Q: A histidine on the target, glutamine amidotransferase, lies within reach of both helices of a 63-residue minibinder. These are the sequences.

Target: MSALPFLIIETGQPVPAVKRYGRFPHWIRVAAGLAEHETVAIDVANGDRLPDHDGFAGTIVSGSAAFVTDRADWSERSAEWLRDAAHEGMPLLGICYGHQLLAHALGGEVDYNPAGRESGTIALELHPPAEQDPLFAGLPAHFPAHATHLQTVVRAPEGAIVLAHSRQDRCHAFRWGRATWGVQFHPEFATHHMRGYVQARAECIARHGLCARKLAQEVTAAPVARKLLRRFVHHARGLQTVNADPAAHTQKQR

Starting binder: MTEQEVIRISSIMHRAEDAIVDFLEEYGDREAYALMQGALDRITRRFDRLVEENTRRLEAERR

What surrounds that histidine?

A: It is target H192, which meets binder S10 on the first helix and binder D48 on the second. Nearby, target Y21 offers an aromatic surface, and target R195, R226, K227 and R230 supply positive charge. All structures and outcomes here are computed, and none is measured. Each design is compared with the template, meaning the best binder so far.

Q: What happens with S to T at position 10?

A: The edit is predicted to be harmful. Binder S10 rests against target Y21 and H192 and hydrogen-bonds to the histidine, whereas the threonine design cannot be placed reliably. Threonine keeps a hydroxyl, so its extra methyl group may be crowding a tight space.

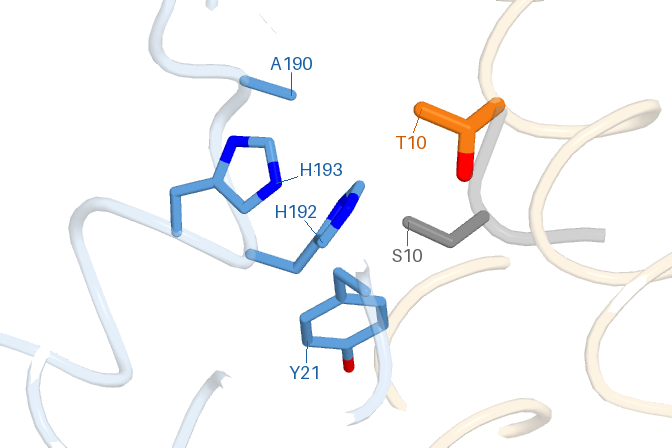
S to T at position 10, with the old side chain gray, the new one orange, and target Y21, A190, H192 and H193 blue. Here and below, any dashes link polar atoms that lie close in one sampled model; the text follows the consensus of the predictions, so the two can differ.

Q: And S to W at position 10?

A: This design comes out behind in the prediction. Serine's contacts with target Y21 and H192 give way to an uncertain binding arrangement. The bulky indole probably cannot fit where the small hydroxyl sits.

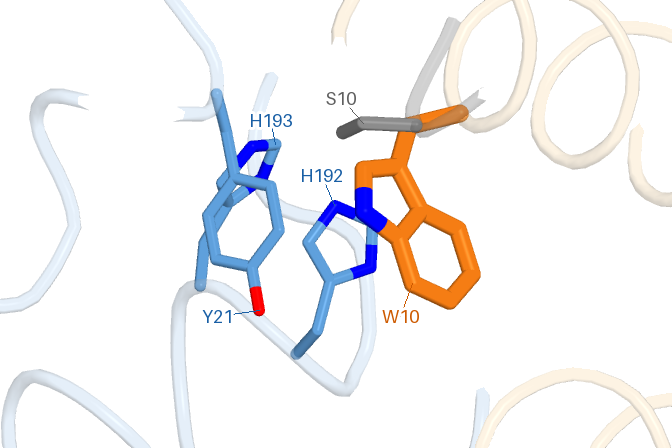
S to W at position 10, beside target Y21, H192 and H193.

Q: On the second helix, what about R to D at position 45?

A: It is inferior by the score. Binder R45 lies against target R195 despite their like charges, and hydrogen-bonds to the backbone of target Q217. Aspartate removes the repulsion, yet no dependable complex emerges. Arginine's reach and its backbone bond may outweigh the cost of its charge.

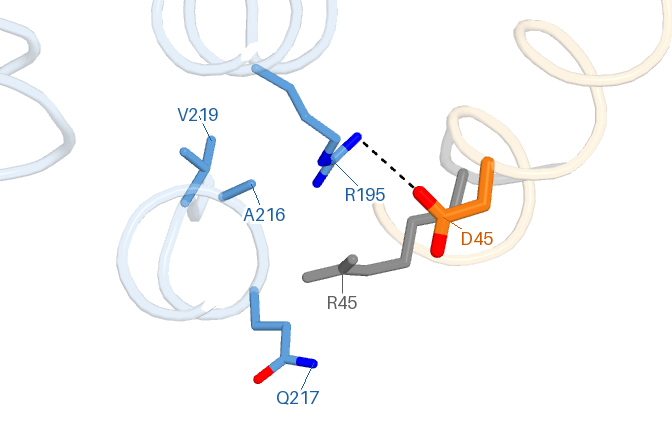
R to D at position 45, with target R195, A216, Q217 and V219.

Q: How does D to E at position 48 fare?

A: It is predicted to bind far better, and becomes the template. Binder D48 already touches target H192 and forms a salt bridge with target R195. Glutamate keeps both contacts and also packs against R195, suggesting that its extra methylene gives a more comfortable reach. Elsewhere, binder T44 gains contact with H192, S10 stops packing against it, and E17 loses its packing and salt bridge with target R226.

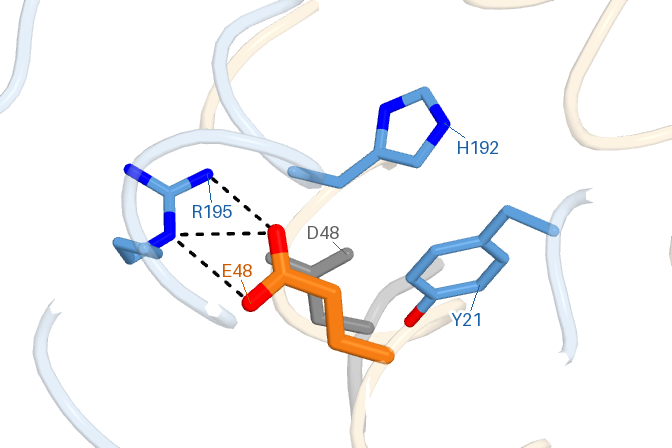
D to E at position 48, near target Y21, H192 and R195.

Q: What about M to L at position 13 together with V to A at position 51?

A: The pair comes out ahead in the prediction, and both edits are carried forward. Binder position 13 only grazes target H192 with either side chain. On the second helix, alanine gives up most of valine's contact with target R20 and Y21, while on the first, binder R15 gains contact with target V30. These shifts do not clearly explain the gain, and neither edit can be credited alone.

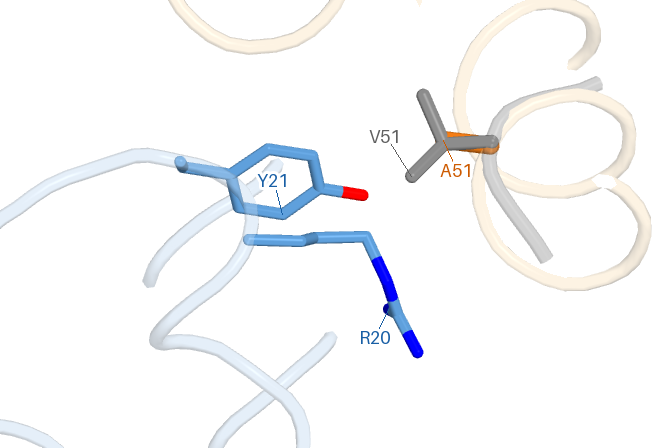
V to A at position 51, beside target R20 and Y21.

Q: What does E to Q at position 25 do?

A: It is predicted to be harmless, with no real gain, so the template keeps E25. This first-helix glutamate forms a salt bridge with target K227, which neutral glutamine hardly contacts. The charge pair seems to contribute little.

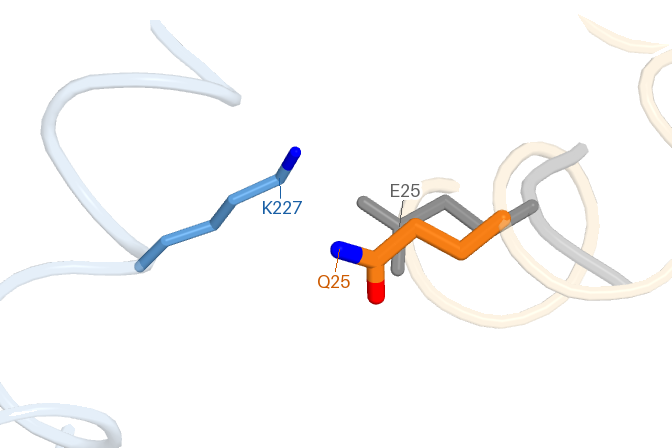
E to Q at position 25, with target K227.

Q: And V to G at position 21?

A: The design is superior by the score and becomes the template. Binder V21, on the first helix, rests on target P223, and glycine leaves only a trace of that contact. Meanwhile, binder E17 gains packing against target T191. Glycine usually destabilizes a helix, but removing the side chain may let this one settle closer to the target.

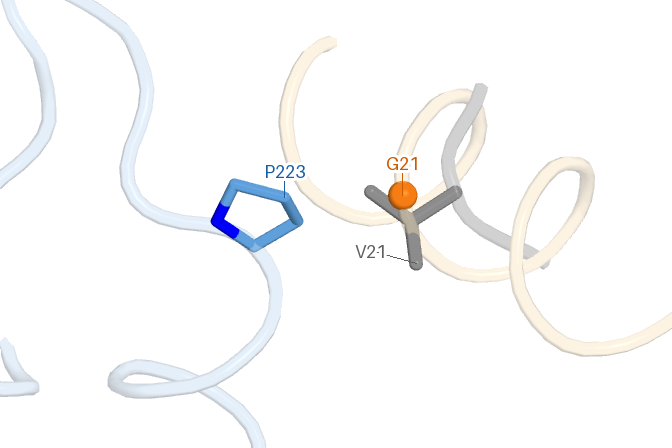
V to G at position 21, next to target P223.

Q: How about S to L at position 10?

A: This design is predicted to bind far worse. Leucine lies against target Y21 and H192 but cannot make serine's hydrogen bond. Contacts also disappear between binder V6 and target R20, binder F47 and target Y21, and binder E48 loses its packing against target R195. The larger side chain may wedge the surfaces apart.

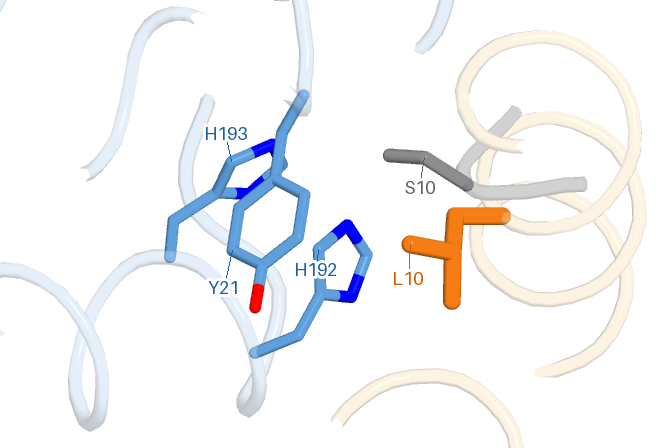
S to L at position 10, among target Y21, H192 and H193.

Q: What comes of E to T at position 25?

A: It comes out level in the prediction, and E25 stays. Threonine still touches target K227 and replaces the salt bridge with a hydrogen bond. As with glutamine, a negative charge appears optional here.

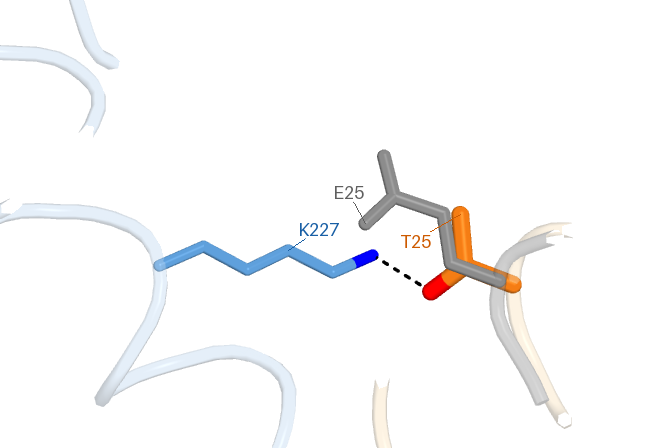
E to T at position 25, beside target K227.

Q: And E to H at position 17?

A: That edit is predicted to be harmful. Binder E17, on the first helix, sits against target A190 and T191 and hydrogen-bonds to both the backbone and side chain of T191. Histidine only skims these residues. Its ring probably cannot reproduce the way a flexible carboxylate accepts those bonds.

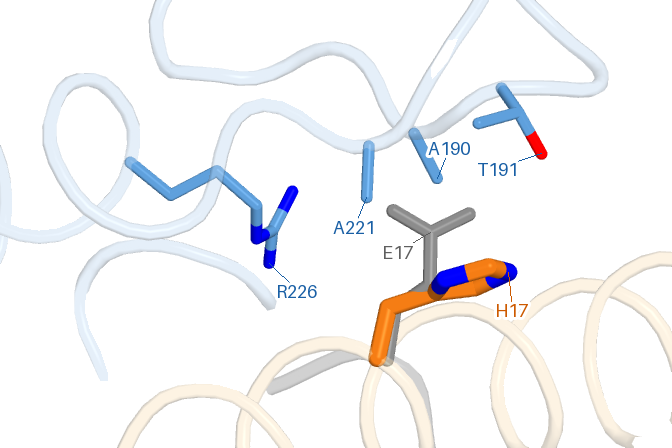
E to H at position 17, with target A190, T191, A221 and R226.

Q: How does T to F at position 44 compare?

A: It is inferior to the template by the score. Either side chain reaches from the second helix to target H192. With phenylalanine, binder E17 trades its packing against target T191 for target A221, so the large ring may nudge the neighboring helix out of place.

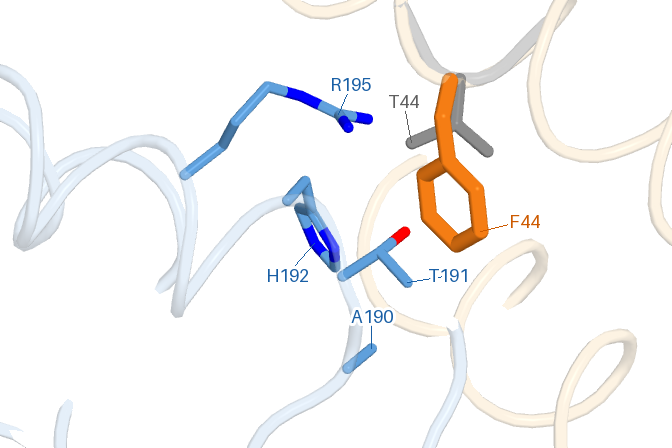
T to F at position 44, near target A190, T191, H192 and R195.

Q: What if S to N at position 10 is combined with E to D at position 48?

A: The design falls far behind in the prediction. In the template, binder S10 hydrogen-bonds to target H192 and binder E48 pairs with target R195, but the edited binder finds no reliable placement. Enlarging position 10 and shortening position 48 are both plausible causes, and their shares cannot be separated.

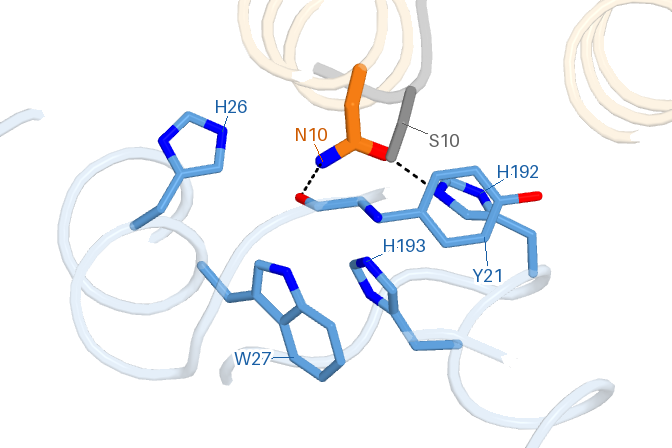
S to N at position 10, with target Y21, H26, W27, H192 and H193.

Q: What about R to T at position 30?

A: The prediction is essentially unchanged, and the template keeps R30. Neither side chain makes lasting contact with the target from this spot on the second helix, which probably explains the tolerance.

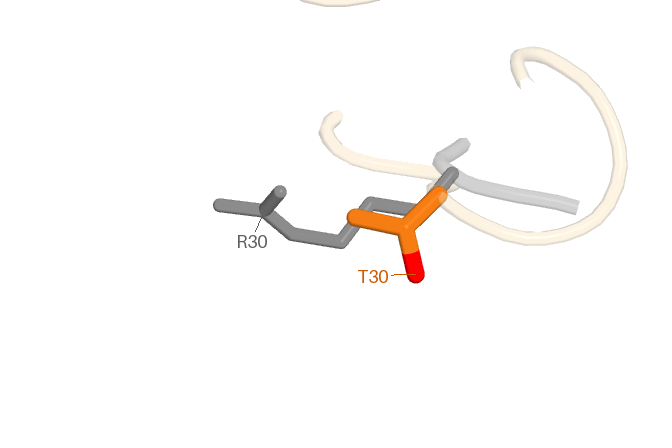
R to T at position 30, with no target residue near enough to be drawn.

Q: And L to R at position 13 with E to D at position 25?

A: Together they are predicted to be very harmful. Beforehand, binder L13 brushes target H192 and binder E25 pairs with target K227. Afterward, the binder's position is uncertain. Since position 25 tolerates other edits, suspicion falls on the long, positive arginine near an already positive target surface, but no design isolates either edit.

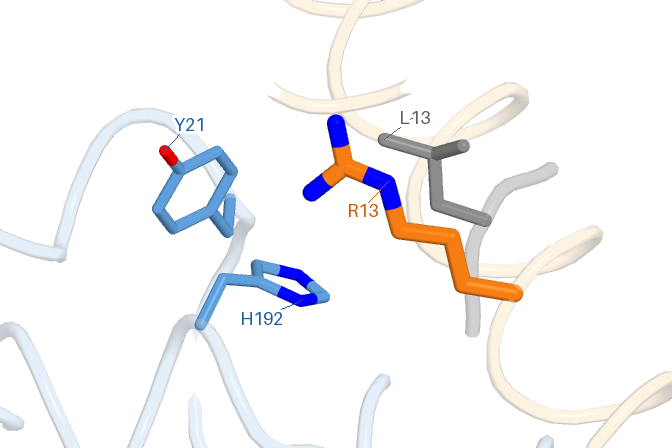
L to R at position 13, near target Y21 and H192.

Q: How does L to F at position 13 turn out?

A: It is about equal by the score, so L13 remains. Phenylalanine, like leucine, makes only glancing contact with target H192. There seems to be room for a larger hydrophobic group, but no reward for it.

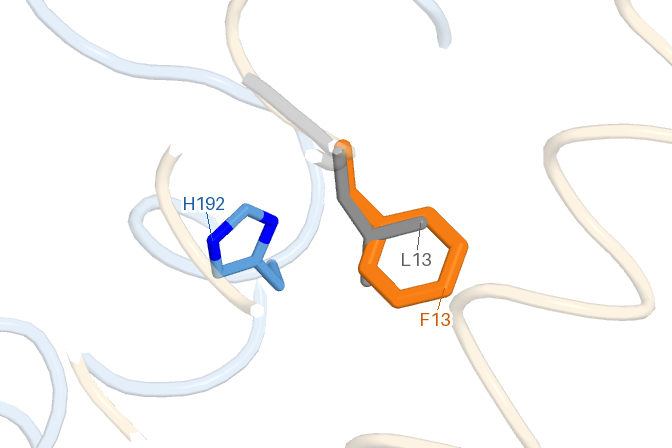
L to F at position 13, beside target H192.

Q: Which design is best overall?

A: It is the one combining D to E at position 48, M to L at position 13, V to A at position 51 and V to G at position 21. It is predicted to bind far better than the starting binder, and its interface is modelled with confidence.

Best binder: MTEQEVIRISSILHRAEDAIGDFLEEYGDREAYALMQGALDRITRRFERLAEENTRRLEAERR

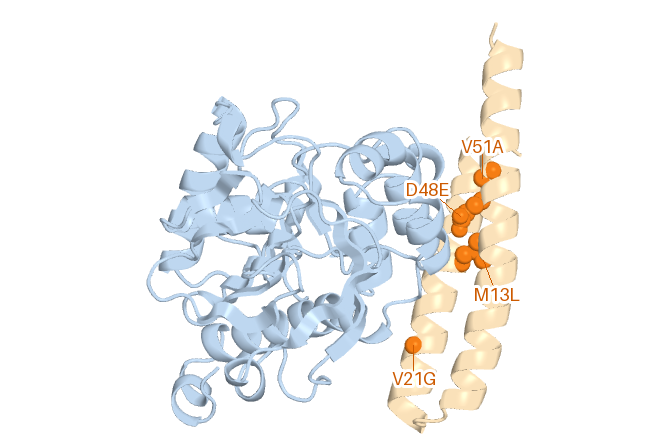
The whole final complex, with the target pale blue, the binder pale orange and the side chains that differ from the start shown as orange spheres.

Q: What does this target want from a binder?

A: The predictions favor a close fit around target H192. That means a small serine at binder position 10 to hydrogen-bond with it, and glutamate at 48 to lie against it while pairing with target R195. They also favor glutamate at 17 to bond with target T191, arginine at 45 to reach the backbone of target Q217, and glycine over valine at 21, opposite target P223.

Other modelled contacts go untested by any edit. Hydrophobic binder residues V6, I7 and F47 gather around target Y21, and binder H14 nestles among target W27, V30, A190 and H193. Binder aspartates at 18, 22 and 41 pair with target R226, R230 and R195, respectively.

There is latitude at binder position 30, at 25 for glutamine or threonine, and at 13 for leucine or phenylalanine. The predictions disfavor larger side chains at 10, histidine at 17, phenylalanine at 44, aspartate at 45 or 48, and arginine at 13 combined with aspartate at 25.